Mutating a minibinder against a LexA family protein

A methionine at the start of a helix offers a flexible, oily side chain to any binder approaching this site on the target, a LexA family protein from Bacillales. All structures and outcomes here are computed, so they are plausible but untested.

Target sequence: MHLTMMQKAVLTYIERFQDKHGFAPTQREITSGINLKSASTVNSHLNNLEEKGFIKRKEFSPRALTILVRSDEADERTINVNT

Starting minibinder, 66 residues: LPPALRLTPAERRRLRRQVRDDPDDFREFSRFVLEPILGPGSEGVDPAYKREMTIRFLRVLVALAQ

A model of the two together, with the target as the first chain:
Amino acid sequence: MHLTMMQKAVLTYIERFQDKHGFAPTQREITSGINLKSASTVNSHLNNLEEKGFIKRKEFSPRALTILVRSDEADERTINVNT
Amino acid sequence: LPPALRLTPAERRRLRRQVRDDPDDFREFSRFVLEPILGPGSEGVDPAYKREMTIRFLRVLVALAQ
Repeated sequence: MHLTMMQKAVLTYIERFQDKHGFAPTQREITSGINLKSASTVNSHLNNLEEKGFIKRKEFSPRALTILVRSDEADERTINVNT
Repeated sequence: LPPALRLTPAERRRLRRQVRDDPDDFREFSRFVLEPILGPGSEGVDPAYKREMTIRFLRVLVALAQ
């Protein structure tokens, strides 16, 4: 399982925003930050990230976005997972 | 080459396959993520984010060139 390049770009933005500010960005802030022209496009990518288990969101809580799997963990495929 | 652009054979194969299986994803990434952060009005974009997205784009180009 892997993310599309677009989905990974959105996830990376969320991670960096949270690392810098100490709280999650709103969807509007994500849209502005990536310079996407449509909030519906951002929402589609967030839905896919949530469906794939990379984030968790809570309806009616605009900053209640939690990163479950970071983007660099998605790239850890090169790390041996020998037990 | 900078270390971030050195691909393992597995990484190269994965990136080439990703573009082959979903070429629209790469086009959308290039058009909607990379181009806006390189163009006018991008001064407010976090420099670390710009660098990371640029590196990802270049890694795909390196994978396709080999």

Each candidate is made from the running best, initially the starting design, and compared with it. Mutated residues are always the binder's.

1. Problem: Asp25 in helix 2 lies against target Thr4 and Met5 and hydrogen-bonds to the backbone of Met5 and Met6. Binder Met53 in helix 3 touches target Ala9 and Thr12. What follows from Asp25 to Tyr with Met53 to Leu? Solution: Computed binding goes down sharply. No reliable pose emerges, and the mutations' effects cannot be separated.

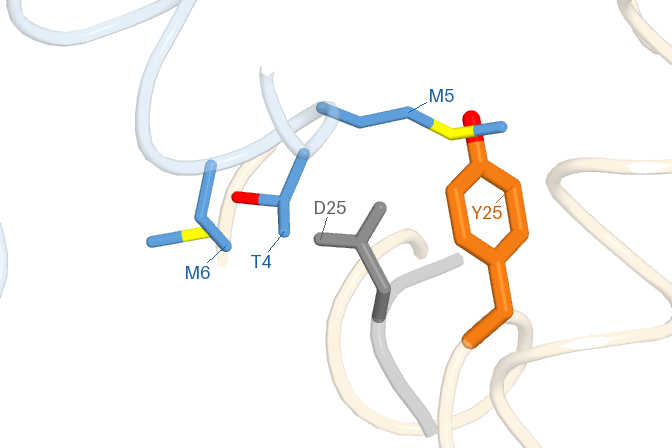
Asp25 to Tyr is overlaid on the earlier pose, with the old side chain gray, the new orange, and target Thr4, Met5 and Met6 blue. Each close-up shows one of several predicted models, with close polar atoms joined by dashes; the description keeps to bonds found in a majority of the models.

2. Problem: How does Asp25 to His fare alone, facing that same backbone? Solution: Predicted affinity falls steeply, and the binder's placement becomes uncertain. Aspartate's negative charge probably suits the exposed backbone NH groups where the target helix begins.

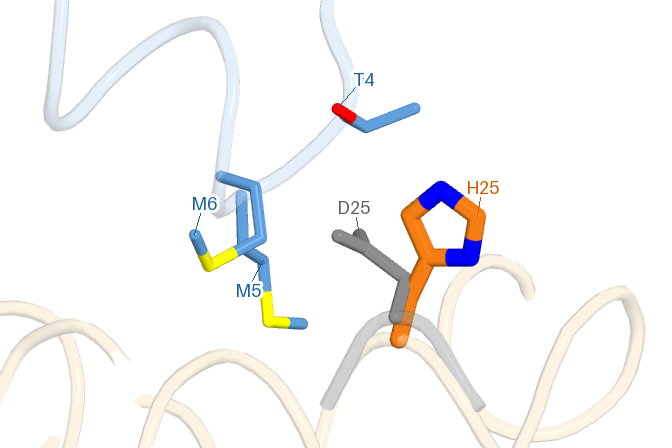
Asp25 to His is overlaid on the earlier pose beside target Thr4, Met5 and Met6.

3. Problem: What about Asp25 to Gln, offering that backbone an amide? Solution: The calculation strongly disfavors it and finds no dependable pose. Glutamine is longer and neutral, suggesting that hydrogen-bonding ability alone is insufficient.

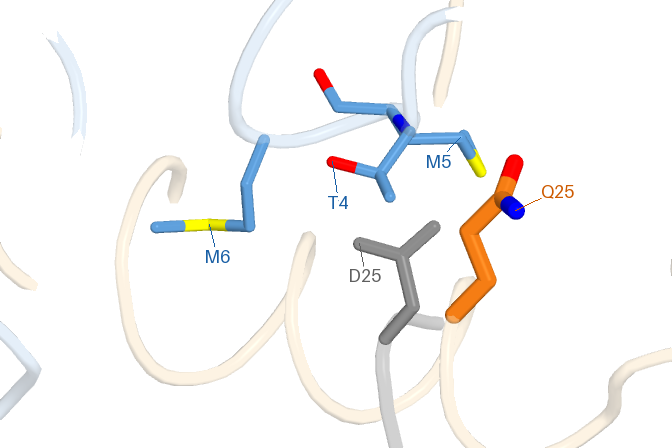
Asp25 to Gln appears with target Thr4, Met5 and Met6.

4. Problem: Glu28 in helix 2 rests on target Met6, and binder loop residue Val45 grazes target Gly33. What do Glu28 to Ile and Val45 to Leu do? Solution: Computed binding goes far down. Without a trustworthy pose, contacts cannot explain why.

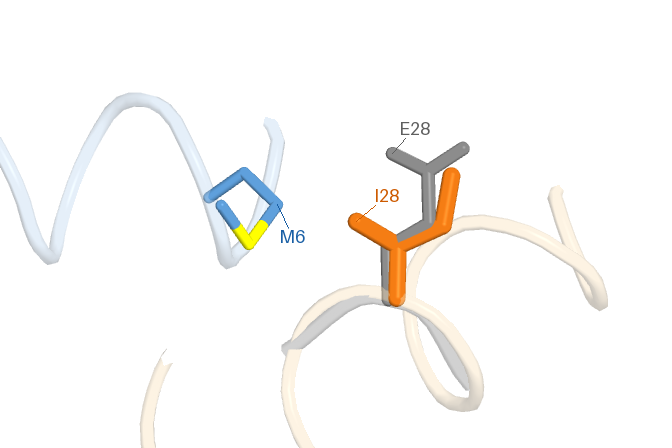
Glu28 to Ile is overlaid on the earlier pose beside target Met6.

5. Problem: Phe29 in helix 2 covers target Met5 and Ala9, while binder Met53 meets target Ala9 and Thr12. How does Phe29 to Val with Met53 to Ile fare? Solution: Predicted affinity falls sharply, leaving the pose unresolved. Valine may be too small to replace the ring, though neither mutation is isolated.

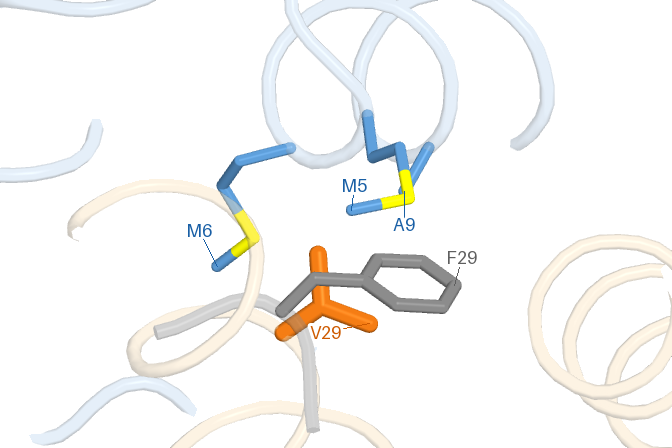
Phe29 to Val appears with target Met5, Met6 and Ala9.

6. Problem: Phe26 in helix 2 also touches target Met5. What does Phe26 to Leu do? Solution: This candidate is heavily disfavored by the calculation and has no convincing pose. The methionine may prefer an aromatic face, a common partner for sulfur.

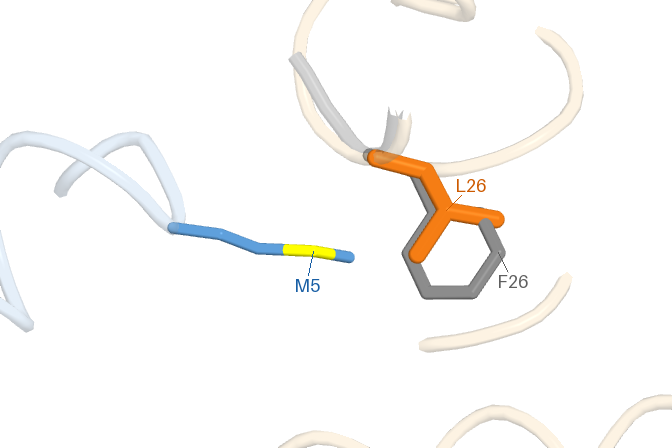
Phe26 to Leu is overlaid on the earlier pose beside target Met5.

7. Problem: Arg56 in helix 3 hydrogen-bonds to target Thr12 and the backbone of Lys8, close to that lysine's positive charge. Binder Met53 touches target Ala9 and Thr12. What about Met53 to Ile with Arg56 to Met? Solution: Computed binding goes up, making this the running best. Ile53 touches target Ala9, and Met56 lies against target Met5 and Lys8. Relief of charge repulsion may outweigh the lost hydrogen bonds, although either mutation could contribute.

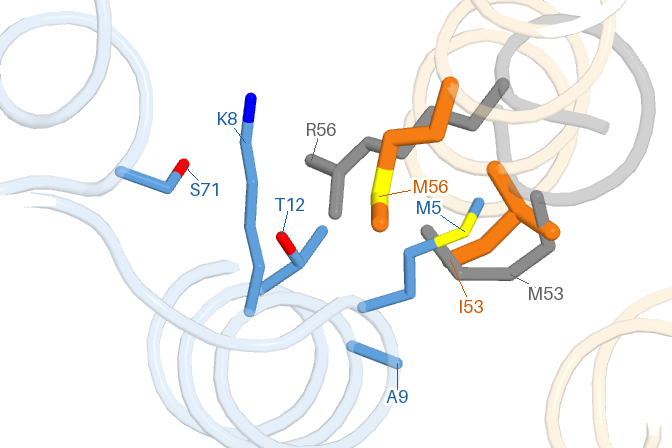
Arg56 to Met and Met53 to Ile appear with target Met5, Lys8, Ala9 and Thr12.

8. Problem: Tyr49 in helix 3 spans target Thr12, Tyr13 and Arg16. What does Tyr49 to His change? Solution: Predicted affinity falls. Of those partners histidine keeps only Arg16, and binder Ile53 leaves target Ala9. The smaller ring probably covers too little surface.

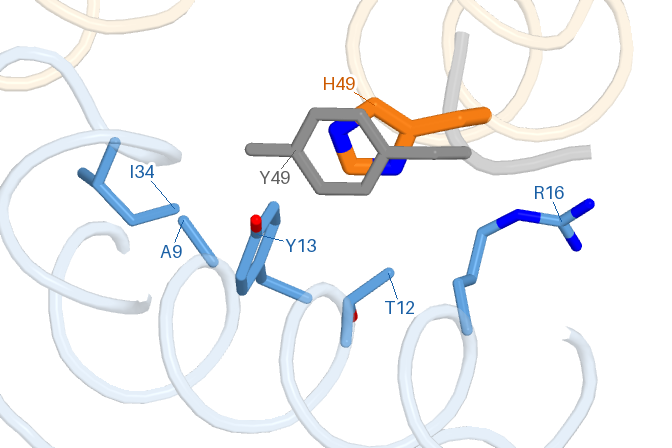
Tyr49 to His appears with target Thr12, Tyr13 and Arg16.

9. Problem: Gln18 in helix 1 hydrogen-bonds to target Leu3's backbone, and Ala48 in binder helix 3 skims target Arg16. How do Gln18 to Glu and Ala48 to Asp fare? Solution: The calculation disfavors the pair. Glu18 only brushes target His2, and Asp48 scarcely reaches target Arg16. Both charges may cost hydration without gaining a firm partner.

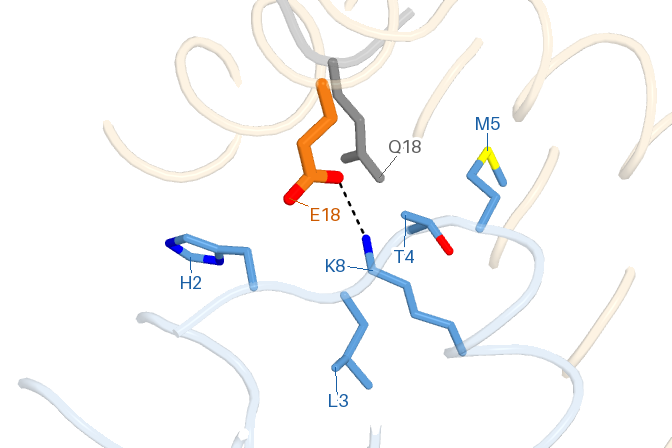
Gln18 to Glu appears with target His2, Leu3 and Met5.

10. Problem: With Tyr49 still against target Thr12, Tyr13 and Arg16, what does Tyr49 to Ile do? Solution: Computed binding goes down. Isoleucine loses target Thr12, although binder Phe29 gains target Met6. Hydrophobicity apparently cannot replace tyrosine's reach.

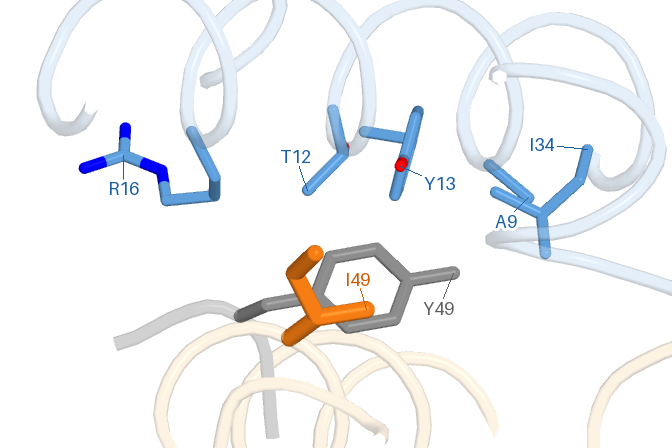
Tyr49 to Ile appears with target Thr12, Tyr13 and Arg16.

11. Problem: Pro36 in helix 2 lightly brushes target Asn35. What follows from Pro36 to Asn? Solution: Predicted affinity rises, and the mutation is carried forward. The pose shifts, with Asn36 hydrogen-bonding to target Asn35 through the backbones of both residues. Binder Phe29 and Phe32 gain target Met6, while binder Val33 loses target Met6 and Ala9. Replacing proline frees a backbone NH and adds an amide, which probably suits this polar loop.

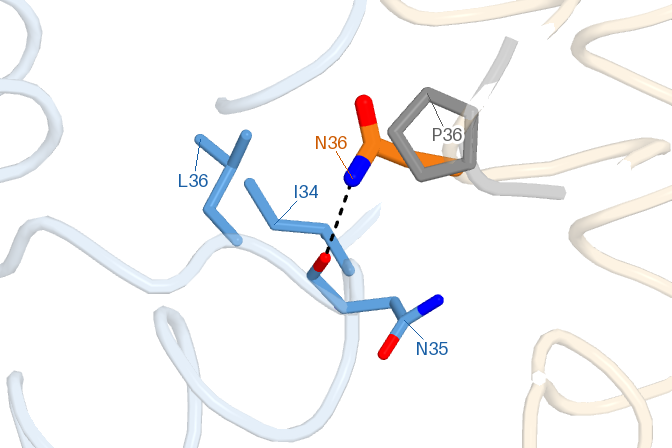
Pro36 to Asn appears with target Ile34, Asn35 and Leu36, with the old binder overlaid on the new pose.

12. Problem: Phe32 in helix 2 now nestles against target Met6, Ile34 and Leu36. How does Phe32 to Ile fare? Solution: It is disfavored by the calculation. Contact with target Ile34 disappears, as do hydrogen bonds from binder Asn36 and Gly41 to target Asn35. The ring may hold the neighboring polar contacts in register.

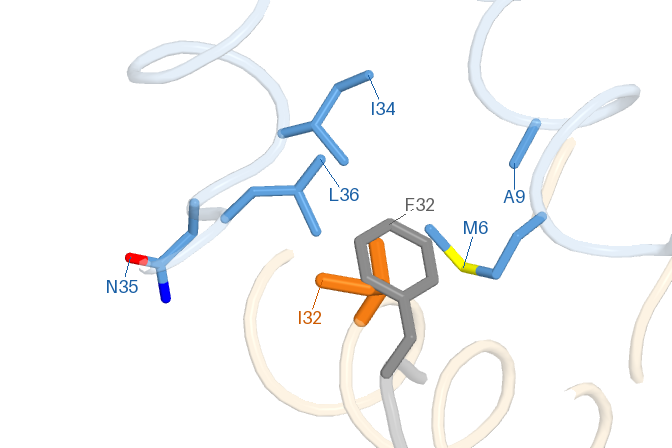
Phe32 to Ile appears with target Met6, Ile34 and Leu36.

13. Problem: Gln18 bonds to target Leu3's backbone and touches target Met5. What does Gln18 to Leu do? Solution: Computed binding goes up, giving a new running best. Leucine trades those contacts for packing against target His2. The hydrogen bond may have been worth little in competition with water.

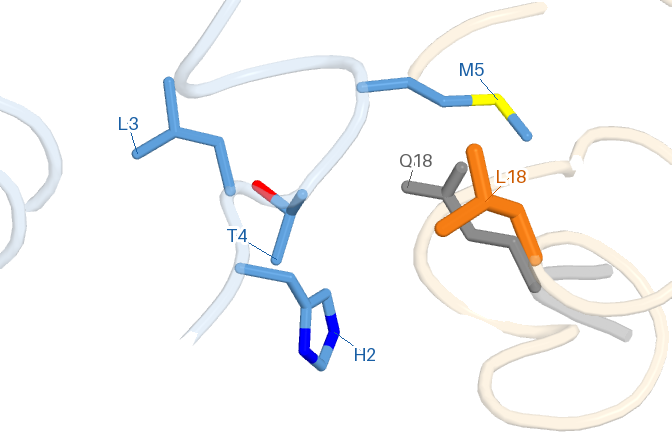
Gln18 to Leu appears with target His2, Leu3 and Met5.

14. Problem: Asp25 bonds to the backbone of target Met5 and Met6, and binder Asn36 to target Asn35. What about Asp25 to His with Asn36 to Tyr? Solution: Predicted affinity falls steeply. His25 keeps the backbone bonds, but Tyr36 merely rests against target Asn35, and binder Glu28 and Gly41 lose hydrogen bonds to target His45 and Asn35, respectively. Both the missing charge and the lost bonds may matter.

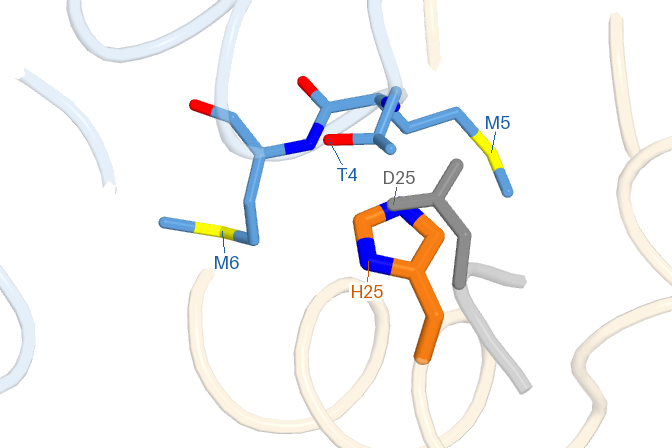
Asp25 to His appears with target Thr4, Met5 and Met6.

15. Problem: Val19 in helix 1 just reaches target Met5. What follows from Val19 to Leu? Solution: Computed binding goes down. Leucine makes fuller contact with that methionine, so the contacts do not explain the result.

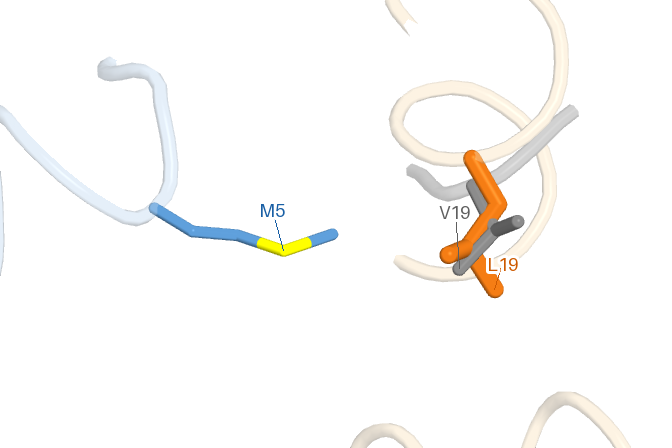
Val19 to Leu appears with target Met5.

16. Problem: Tyr49 now bonds to target Ala9's backbone and touches target Thr12, Tyr13 and Ile34. How does Tyr49 to Gln fare? Solution: The calculation strongly disfavors it. Glutamine retains only target Tyr13, and the backbone hydrogen bonds around target Asn35 give way to a side-chain bond. As with histidine and isoleucine, losing the large, hydroxyl-tipped ring is the likely cause.

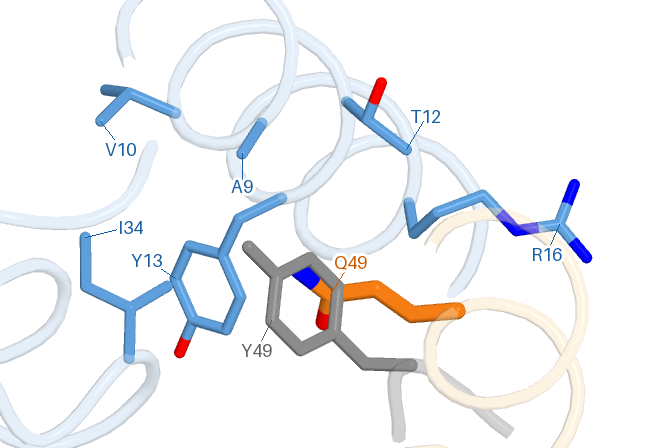
Tyr49 to Gln appears with target Ala9, Thr12, Tyr13 and Ile34.

17. Problem: Gly41, in a binder loop, bonds through its backbone to target Asn35. What does Gly41 to Asn do? Solution: Predicted affinity falls. Asn41 only grazes that residue, and binder Asn36 swaps its backbone-mediated bonds for a side-chain bond. Glycine probably permits a loop shape that aligns these partners.

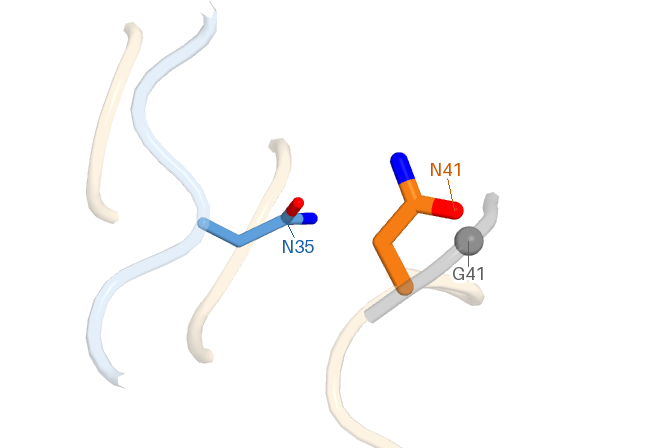
Gly41 to Asn appears with target Asn35.

The overall best is candidate 13, carrying Gln18 to Leu, Pro36 to Asn, Met53 to Ile and Arg56 to Met. Its predicted affinity is far above the starting design's, and its interface is modelled with confidence.

Final sequence: LPPALRLTPAERRRLRRLVRDDPDDFREFSRFVLENILGPGSEGVDPAYKREITIMFLRVLVALAQ

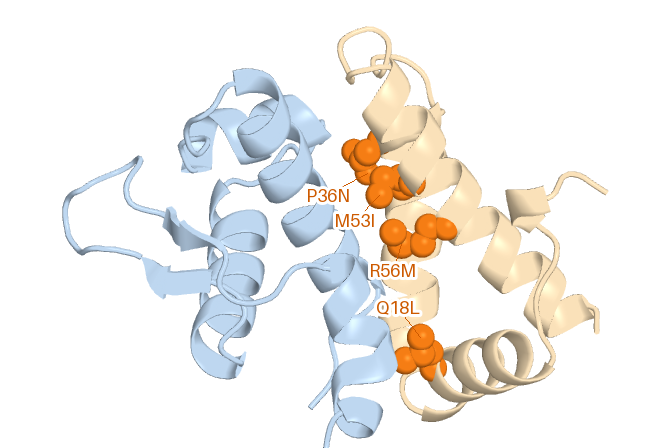
The final complex shows the target in pale blue and the binder in pale orange, with mutated side chains as orange spheres.

The predictions favor a binder that meets the start of the target helix with a short, negative Asp25 and surrounds target Met5 and Met6 with its own aromatic Phe26, Phe29 and Phe32, although Phe29 is never tested alone. They favor Tyr49 for spanning target Thr12, Tyr13 and Ile34, and binder Asn36 and Gly41 for hydrogen bonding to target Asn35. Nonpolar side chains suit binder position 18 and, as a pair, positions 53 and 56.

The calculation argues against replacing the binder's Asp25, shrinking its interface aromatics, or enlarging its Val19 or Gly41. More tentatively, it disfavors unpartnered acids at the interface edge and positive charge beside target Lys8.